# Editing an antibody Fv against a BrnT family toxin

Target, a BrnT family toxin: MKIAGFDWDEGNWPKCGKHGVSRDEIEQVLLGTPAVMPDSTQDEPRMRAIGKTDVGRYAFLVFMLRKKDEKTWLRPISARYMHQKEVSHYENQI

Starting heavy (HC) and light (LC) chains, each numbered sequentially: VH: QVQLQQSGPRLVRPSQTLSLTCAISGDSVTDTIVYWSWIRQSPSRGLEWLGRTYLILKWWNDYAVSVKSRITVNPDTSRNQFTLQLNSVTPEDTALYYCARAGGEPDSYSRSIFHYWGQGTLVTVSS VL: QSALTQPASVSGSPGQSITISCTGTSSDIGGNNYVNWYQQHPDKAPKVLLYEVSKRASGVSSRFSGSKSGNTASLTISGLQAEDQADYHCSSFAIGLGVVFGGGTKLTVL

Folding the sequences together gives this model.
């Protein structure tokens, strides 16, 4: 799948960073190798992601795919760092 | 112009696997934010969504609860098509089966707007 | 049993307006705007008429309009014509179930 980049505007930033995850960190996670799964509670192409920032801190993200000019963009929706219980549970599953 | 062309057998014996193919022209099965779906129609149940396959970073499937234990929907990227397999069929699986494409609308994020439909395949499950 | 309830049949004369209802719950029709309407002529695949409650698909006449209130969506066809005789299906997204359809409504033009 070809991804053209990140779709940021007033609708999702600074809102997406309200829990302290920076824009750079969100992009680090999504450009890495996150564990990704669909968000089945929505009739929209929303995805949940778990991955690490460059310094190794785990974050939980929600992002949406958006098609613009026949290209696919990643639109972050929300982001937070994971609690230790969540990290331990995730690491036991992999 | 996106077009969907179905193929597959029209008679299947009980307990066997129903297999159908949907060939795609005017689009790629690997297109993003589109959902390659199967829907069936019977007089007793009307239209019934069965499931879909789609590519978002990797391939995913969503299946209706009623058939989740028996259904598989797969893309075939080399032939630009996708398939339905429904295992352990009974006469209650007799229906007109459609493939459909959802998504790809410039003014909607919905995954459930079926603009493109195949021609339909009437499948009879009978001894 | 359909997740969404439609009348089994509706009739009208040429030139009249008719309305077809589609009733669900707060988990589908009442909970989101992803309500669609399909027209199906005999021996043909369904064709989307309206999506997101009231948006008309490309090439669909302005005689077709949609609305919703609470848990009920409505398709209105004004200025009935003979070619409007068909089956009409509603659909919605239902939390926990995915895509759900109504039972369908047969429209007869008298």
């Amino acid at each position: 799948m070809k991804i053209a980049g990140f779709d940021w505007d007033e609708g999702n930033w600074p809102k997406c960073g309200k829990h302290g995850v920076s824009r750079d960190e969100i992009e680090q996670v999504l450009l890495g190798t996150p564990a990704v799964m669909p968000d089945s509670t929505q009739d929209e192409p929303r995805m949940r992601a778990i991955g690490k920032t460059d310094v190794g801190r785990y974050a939980f993200l929600v992002f949406m795919l958006r098609k613009k000019d026949e290209k696919t963009w990643l639109r972050p929706i929300s982001a937070r760092y994971m609690h230790q219980k969540e990290v331990s549970h995730y690491e036991n599953q992999i | 112009q996106v077009q969907l062309q179905q193929s597959g057998p029209r008679l299947v014996r009980p307990s066997q696997t129903l297999s159908l193919t949907c060939a795609i022209s005017g689009d790629s099965v690997t297109d993003t934010i589109v959902y390659w779906s199967w829907i069936r129609q019977s007089p007793s149940r009307g239209l019934e969504w069965l499931g879909r396959t789609y590519l978002i970073l990797k391939w995913w499937n969503d299946y209706a609860v009623s058939v989740k234990s028996r259904i598989t929907v797969n893309p075939d990227t080399s032939r630009n098509q996708f398939t339905l397999q429904l295992n352990s069929v009974t006469p209650e699986d007799t229906a007109l089966y459609y493939c459909a494409r959802a998504g790809g609308e410039p003014d909607s994020y919905s995954r459930s707007i079926f603009h493109y439909w195949g021609q339909g395949t009437l499948v009879t499950v009978s001894s | 049993q359909s997740a969404l309830t439609q009348p089994a049949s509706v009739s009208g004369s040429p030139g009249q307006s008719i309305t077809i209802s589609c009733t669900g719950t707060s988990s589908d029709i009442g909970g989101n705007n992803y309500v669609n309407w399909y027209q199906q002529h005999p021996d043909k695949a369904p064709k989307v008429l309206l999506y997101e409650v009231s948006k008309r698909a490309s090439g669909v006449s302005s005689r077709f309009s949609g609305s919703k209130s609470g848990n009920t969506a409505s398709l209105t066809i004004s200025g009935l014509q003979a070619e409007d005789q068909a089956d009409y299906h509603c659909s919605s997204f239902a939390i926990g179930l995915g895509v759900v359809f109504g039972g369908g409504t047969k429209l007869t033009v008298l």

Every structure and binding effect described here is a computational prediction, not a measurement.

## Round 1: LC Phe93 to Glu

Should I expect LC Phe93 to Glu to leave binding intact, or change it?

Prediction: Change it, much for the worse. Phe93 rests against target Thr41, Gln42 and Asp43, whereas the Glu variant finds no reliable binding position. Replacing a ring with a negative charge beside an acidic loop probably costs packing and adds repulsion. The parent stays.

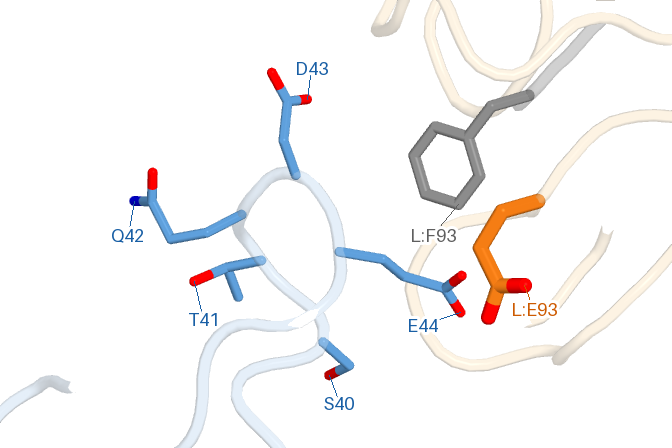
LC Phe93 to Glu near target Thr41, Gln42 and Asp43, with the old side chain gray, the new orange and the target blue. Each close-up shows one of several predicted models, with close polar atoms joined by dashes; the discussion ignores those that don't recur across predictions.

## Round 2: HC Arg111 to Lys, LC Phe93 to Met

Could you assess whether HC Arg111 to Lys with LC Phe93 to Met makes a better or worse binder?

Prediction: A worse binder. Met93 keeps the ring's partners, but Lys111 loses arginine's hydrogen bond to the target Glu44 backbone and its packing against Glu44 and Pro45. That points toward the lysine, though the edits are not separated. Neither is kept.

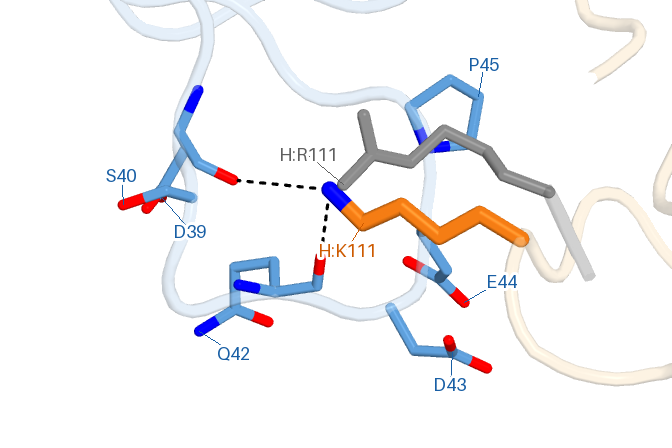
HC Arg111 to Lys near target Gln42 through Pro45.

## Round 3: HC Thr32 to Val, HC Leu57 to Phe

Hypothetically, would HC Thr32 to Val with HC Leu57 to Phe make binding worse or better?

Prediction: Better. Val32 gives up a hydrogen bond to target Thr72 but still holds Met1 and Lys67. Phe57 keeps target Val36 and Phe63 and adds Met1 and Leu65. Fuller coverage of this hydrophobic patch may explain the gain, though the credit belongs to the pair. Both edits enter the parent.

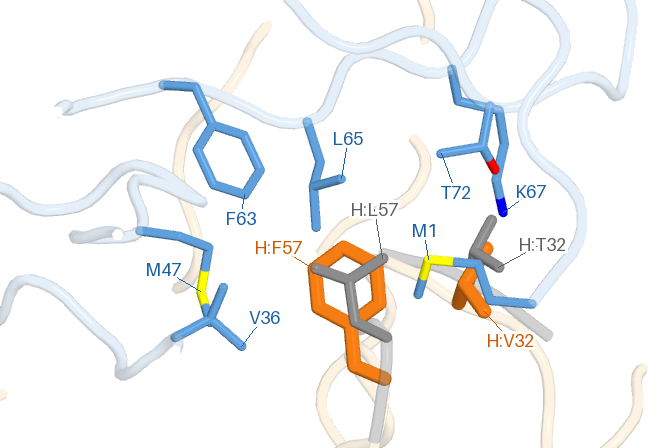
HC Thr32 to Val and Leu57 to Phe near target Met1, Phe63 and Leu65.

## Round 4: LC Ile95 to Ser

With LC Ile95 to Ser, does the binder become less sticky toward the target?

Prediction: No, about equally sticky. Ile95 only grazes target Thr41 and serine makes no lasting contact, so little seems to be at stake. The parent keeps Ile95.

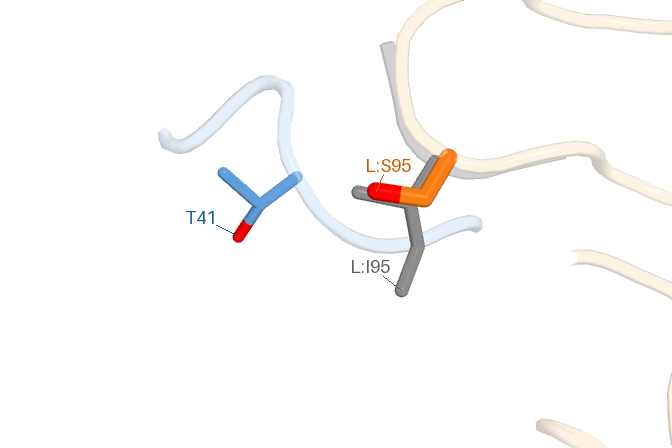
LC Ile95 to Ser near target Thr41.

## Round 5: HC Tyr35 to Leu

Should I expect HC Tyr35 to Leu to preserve binding, or change it?

Prediction: Change it, for the worse. Tyr35 merely brushes target Pro45, and leucine has no stable partner. However, the backbone hydrogen bond between HC Val32 and target Lys67 disappears, suggesting that the tyrosine supports its own loop. Tyr35 stays.

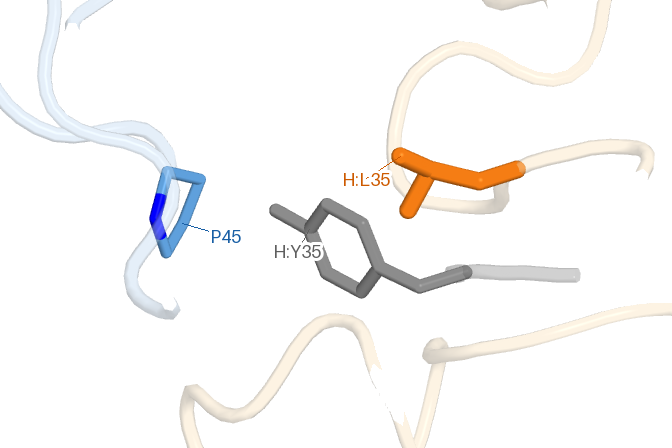
HC Tyr35 to Leu near target Pro45.

## Round 6: HC Val32 to Pro, HC Phe57 to Leu

Do HC Val32 to Pro and HC Phe57 to Leu together make a better or worse binder?

Prediction: A worse binder. Pro32 preserves valine's contacts, while Leu57 lets go of target Met1 and Leu65. This fits a preference for a ring at HC position 57, although proline could also strain its loop. Both edits are dropped.

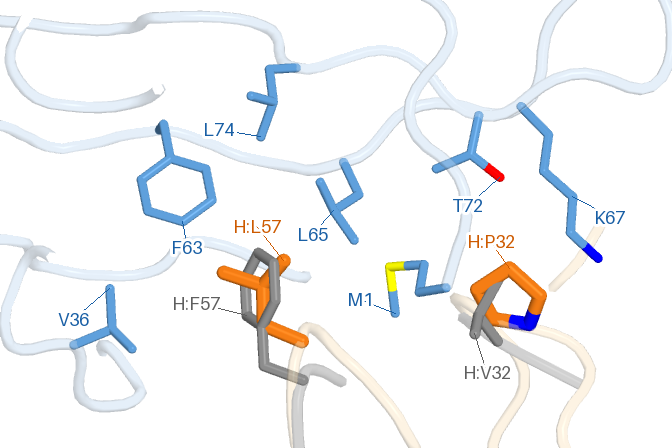
HC Val32 to Pro and Phe57 to Leu near target Met1, Leu65 and Lys67.

## Round 7: HC Ser110 to Arg, HC Arg111 to Tyr

Would HC Ser110 to Arg with HC Arg111 to Tyr make binding worse or better?

Prediction: Worse. Ser110 hydrogen-bonds to target Asp43; Arg110 bonds to that residue's backbone and adds a salt bridge to Glu44. Tyr111, however, loses the hydrogen bonds to the target Gln42 and Glu44 backbones. Apparently, moving the positive charge one place along does not compensate. The parent stands.

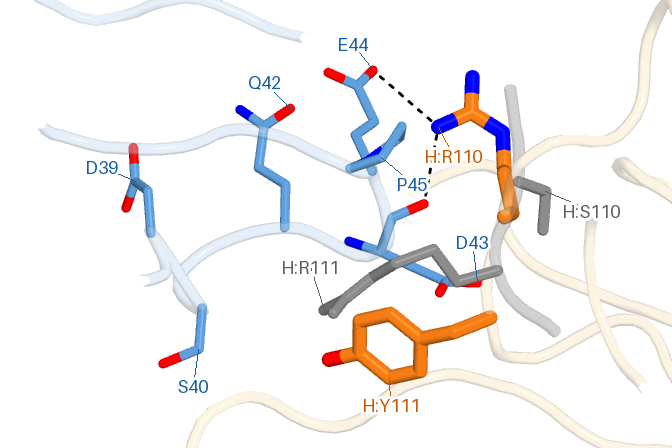
HC Ser110 to Arg and Arg111 to Tyr near target Gln42, Asp43 and Glu44.

## Round 8: HC Ile56 to Met, HC Arg111 to Tyr

With HC Ile56 to Met and HC Arg111 to Tyr, does the binder become less sticky?

Prediction: Yes, less sticky. Met56 trades target Met1 for Pro45 while keeping Met47 and Leu65. Tyr111 retains only a backbone hydrogen bond with target Asp43. Losing arginine's several hydrogen-bond donors is a plausible cause, though that edit is not tested alone. Neither edit is kept.

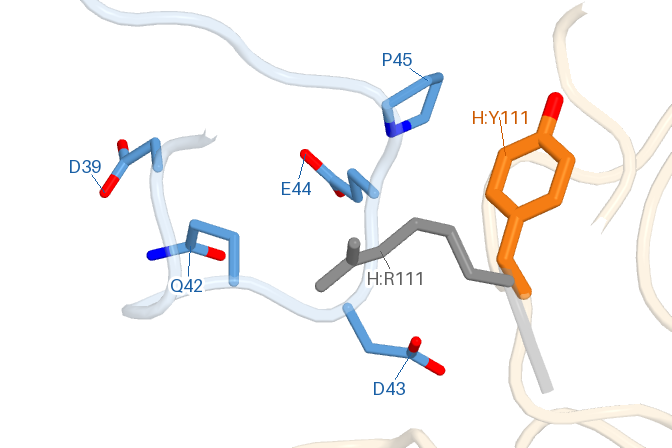
HC Arg111 to Tyr near target Gln42 through Pro45.

## Round 9: LC Ile95 to Arg

Should I expect LC Ile95 to Arg to leave binding intact, or change it?

Prediction: Leave it essentially intact. The glancing contact with target Thr41 goes, and arginine, like serine, finds no lasting partner. Positive charge seems of little use without an acid to pair with. The parent is unchanged.

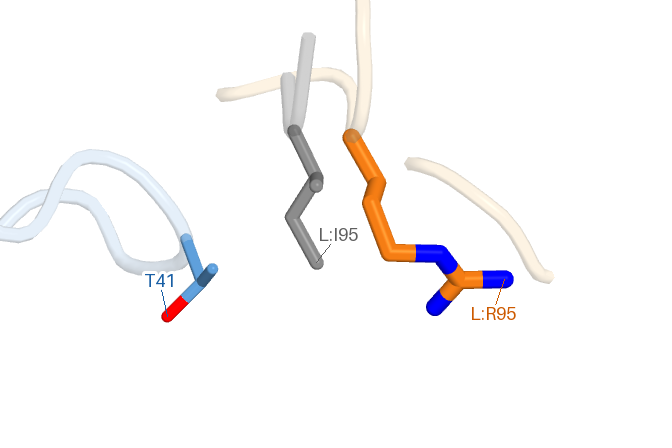
LC Ile95 to Arg near target Thr41.

## Round 10: LC Tyr34 to Arg

Could you assess whether LC Tyr34 to Arg makes a better or worse binder?

Prediction: A better binder. Tyr34 lies against target Asp43 and Glu44 and hydrogen-bonds to the latter. Arg34 forms a salt bridge with Glu44 and a hydrogen bond to the Asp43 backbone. Matching the loop's negative charge seems to outweigh the hydrogen bonds lost at HC Tyr109 and Arg111. Arg34 joins the parent.

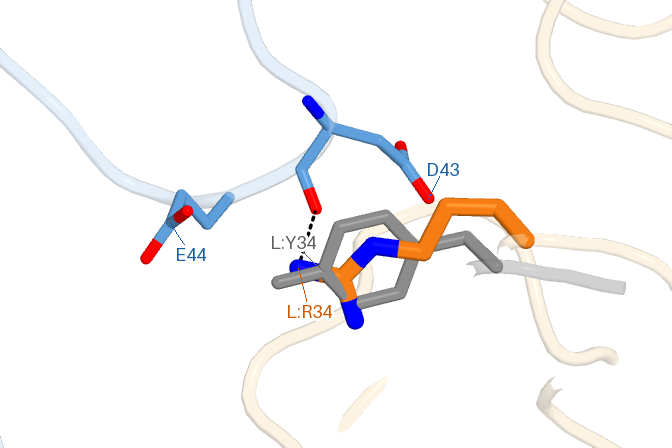
LC Tyr34 to Arg near target Asp43 and Glu44.

## Round 11: LC Phe93 to Thr

Hypothetically, would LC Phe93 to Thr make binding worse or better?

Prediction: Far worse. Without the ring against target Thr41, Gln42 and Asp43, no convincing complex emerges. Threonine is uncharged, so repulsion cannot be the whole story at this position; it is probably too small to cover the loop. Phe93 stays.

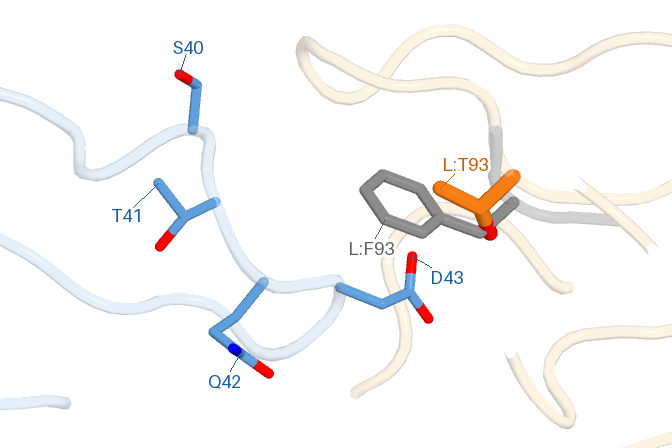
LC Phe93 to Thr near target Ser40 through Asp43.

## Round 12: HC Tyr109 to Trp

With HC Tyr109 to Trp, does the binder become less sticky?

Prediction: Yes, less sticky. Tryptophan keeps target Met64 and Arg66, but exchanges Pro45 for Glu44 and loses the hydrogen bond to the Lys67 backbone. Tyrosine's smaller ring and hydroxyl appear to fit this site better, and the parent retains it.

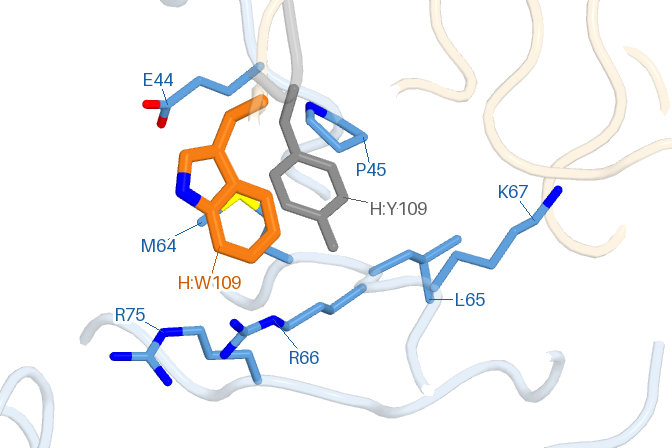
HC Tyr109 to Trp near target Pro45, Met64, Arg66 and Lys67.

## Round 13: LC Phe93 to Lys

Should I expect LC Phe93 to Lys to preserve binding, or change it?

Prediction: Change it, much for the worse. Phenylalanine's packing on target Thr41 through Asp43 gives way to an uncertain binding position. Even a charge that complements the loop fails to replace the ring, which suggests a need for nonpolar bulk. The edit is dropped.

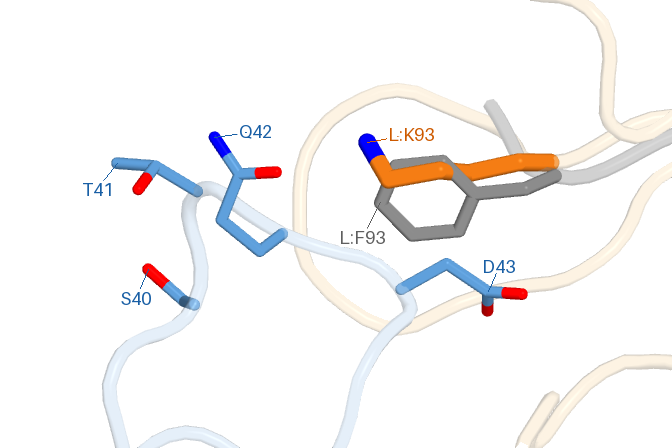
LC Phe93 to Lys near target Ser40 through Asp43.

## Round 14: HC Tyr109 to Trp, HC Ser112 to Asn

Do HC Tyr109 to Trp and HC Ser112 to Asn together make a better or worse binder?

Prediction: A far worse binder. Trp109 again loses the bond to target Lys67, although it now reaches Arg75. Asn112 hydrogen-bonds to target Asp43 as serine does, but LC Arg34 loses its bond to that residue's backbone. Since Trp109 alone costs less, asparagine seems to add harm, perhaps by crowding. The parent stands.

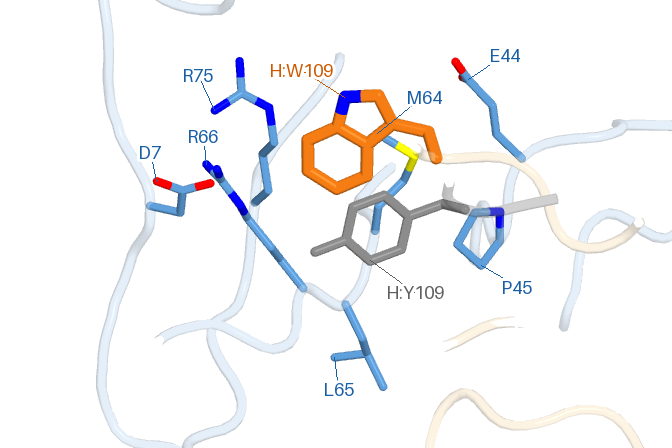
HC Tyr109 to Trp near target Met64, Arg66 and Arg75.

## Round 15: HC Phe57 to Ile, LC Arg34 to Lys

Would HC Phe57 to Ile with LC Arg34 to Lys make binding worse or better?

Prediction: Worse. In this parent Phe57 touches target Met1, Ile3 and Phe63, while isoleucine reaches only Val36 and Phe63. Lys34 keeps the salt bridge to target Glu44 but loses the bond to the Asp43 backbone. Either loss could be responsible, and neither edit is kept.

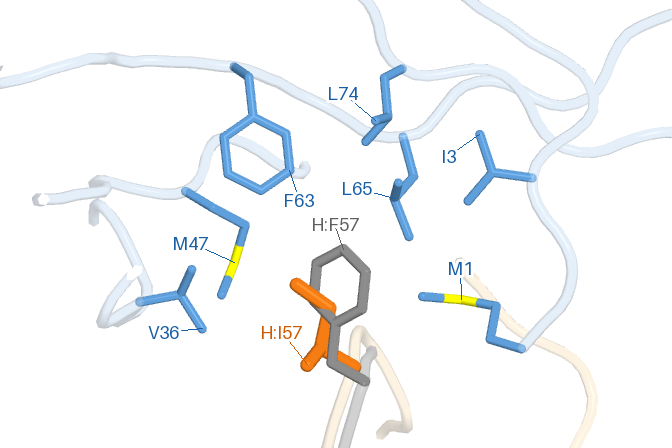
HC Phe57 to Ile near target Met1, Ile3, Val36 and Phe63.

## Round 16: HC Leu55 to Phe

With HC Leu55 to Phe, does the binder become less sticky?

Prediction: No, it becomes stickier. Both side chains only skim target Met1, so the contacts do not explain the gain. Phe55 is carried into the parent.

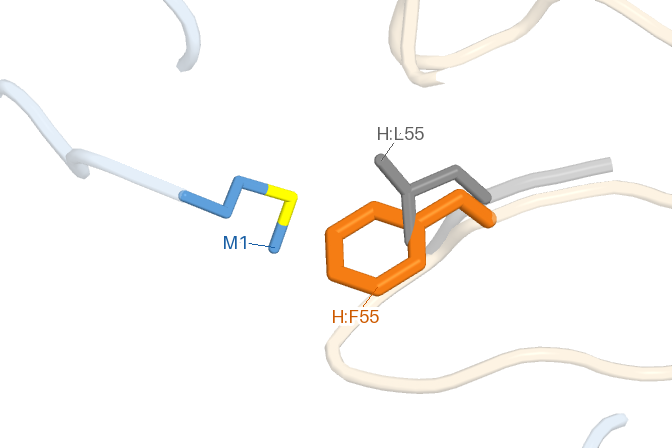
HC Leu55 to Phe near target Met1.

## Round 17: HC Ser110 to Lys

Should I expect HC Ser110 to Lys to leave binding intact, or change it?

Prediction: Change it, much for the worse. Lysine gains a salt bridge to target Glu44 but gives up serine's hydrogen bond to Asp43, and LC Arg34 loses its bond to the Asp43 backbone. Although HC Arg111 gains hydrogen bonds, another long, positive side chain may compete with those already on this loop. Ser110 stays.

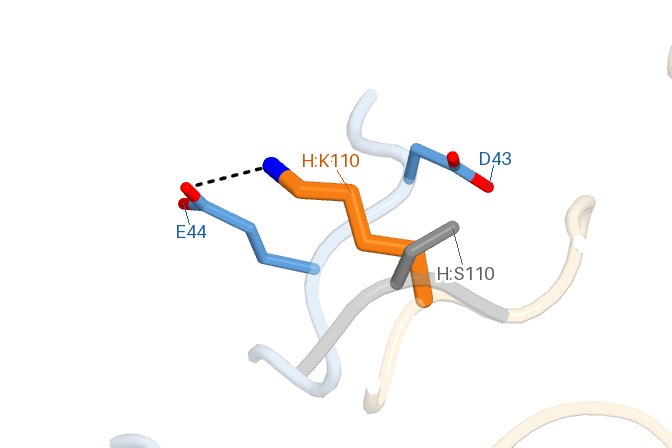
HC Ser110 to Lys near target Asp43 and Glu44.

## Round 18: HC Glu105 to Leu, LC Arg34 to Tyr

Could you assess whether HC Glu105 to Leu with LC Arg34 to Tyr makes a better or worse binder?

Prediction: A worse binder. Neither side chain at HC position 105 stays in contact with the target. Tyr34 replaces the salt bridge to target Glu44 with a hydrogen bond and loses the Asp43 backbone bond. Given round 10, this reversal is the likelier cause. Both edits are dropped.

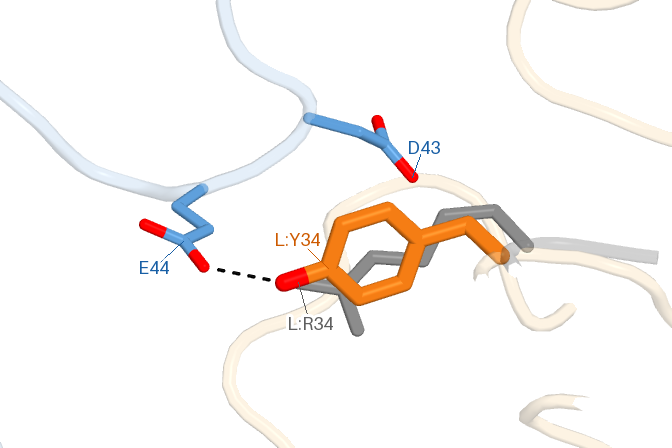
LC Arg34 to Tyr near target Asp43 and Glu44.

## The final design: HC Thr32 to Val, Leu55 to Phe and Leu57 to Phe, with LC Tyr34 to Arg

The best design is the parent from round 16, predicted to bind far better than the starting Fv.

Final sequences: VH: QVQLQQSGPRLVRPSQTLSLTCAISGDSVTDVIVYWSWIRQSPSRGLEWLGRTYFIFKWWNDYAVSVKSRITVNPDTSRNQFTLQLNSVTPEDTALYYCARAGGEPDSYSRSIFHYWGQGTLVTVSS VL: QSALTQPASVSGSPGQSITISCTGTSSDIGGNNRVNWYQQHPDKAPKVLLYEVSKRASGVSSRFSGSKSGNTASLTISGLQAEDQADYHCSSFAIGLGVVFGGGTKLTVL

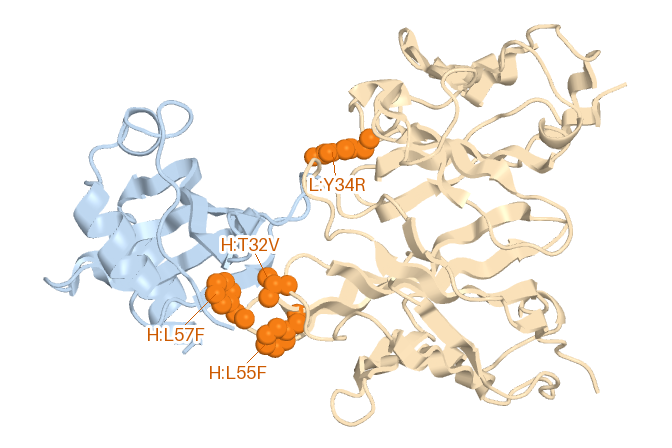
The final complex, with the target pale blue, the binder pale orange and the side chains that differ from the start as orange spheres.

## What does this target want from a binder?

At the target's acidic loop, Thr41 through Glu44, the predictions favor precisely placed partners: arginine at LC 34 and probably HC 111, small serines at HC 110 and 112, and above all a phenylalanine ring at LC 93.

On the target's hydrophobic strands and N-terminus, they favor broad nonpolar contact. HC Phe57, gained together with Val32, covers this surface alongside HC Ile33, Ile56 and Trp60. HC Tyr109 combines packing with a hydrogen bond, HC Asp31 pairs with target Lys67, and HC Phe55 helps for reasons that remain unclear. The roles of HC Asp31, Ile33 and Trp60 rest on modelled contacts alone.

The predictions argue against small or charged residues at LC 93, long positive ones at HC 110, larger ones at HC 109 and probably 112, and leucine in place of HC Tyr35. LC 95 tolerates both replacements tried. A new salt bridge is not enough in itself: one to target Glu44 accompanies a predicted gain from LC 34 and a predicted loss from HC 110.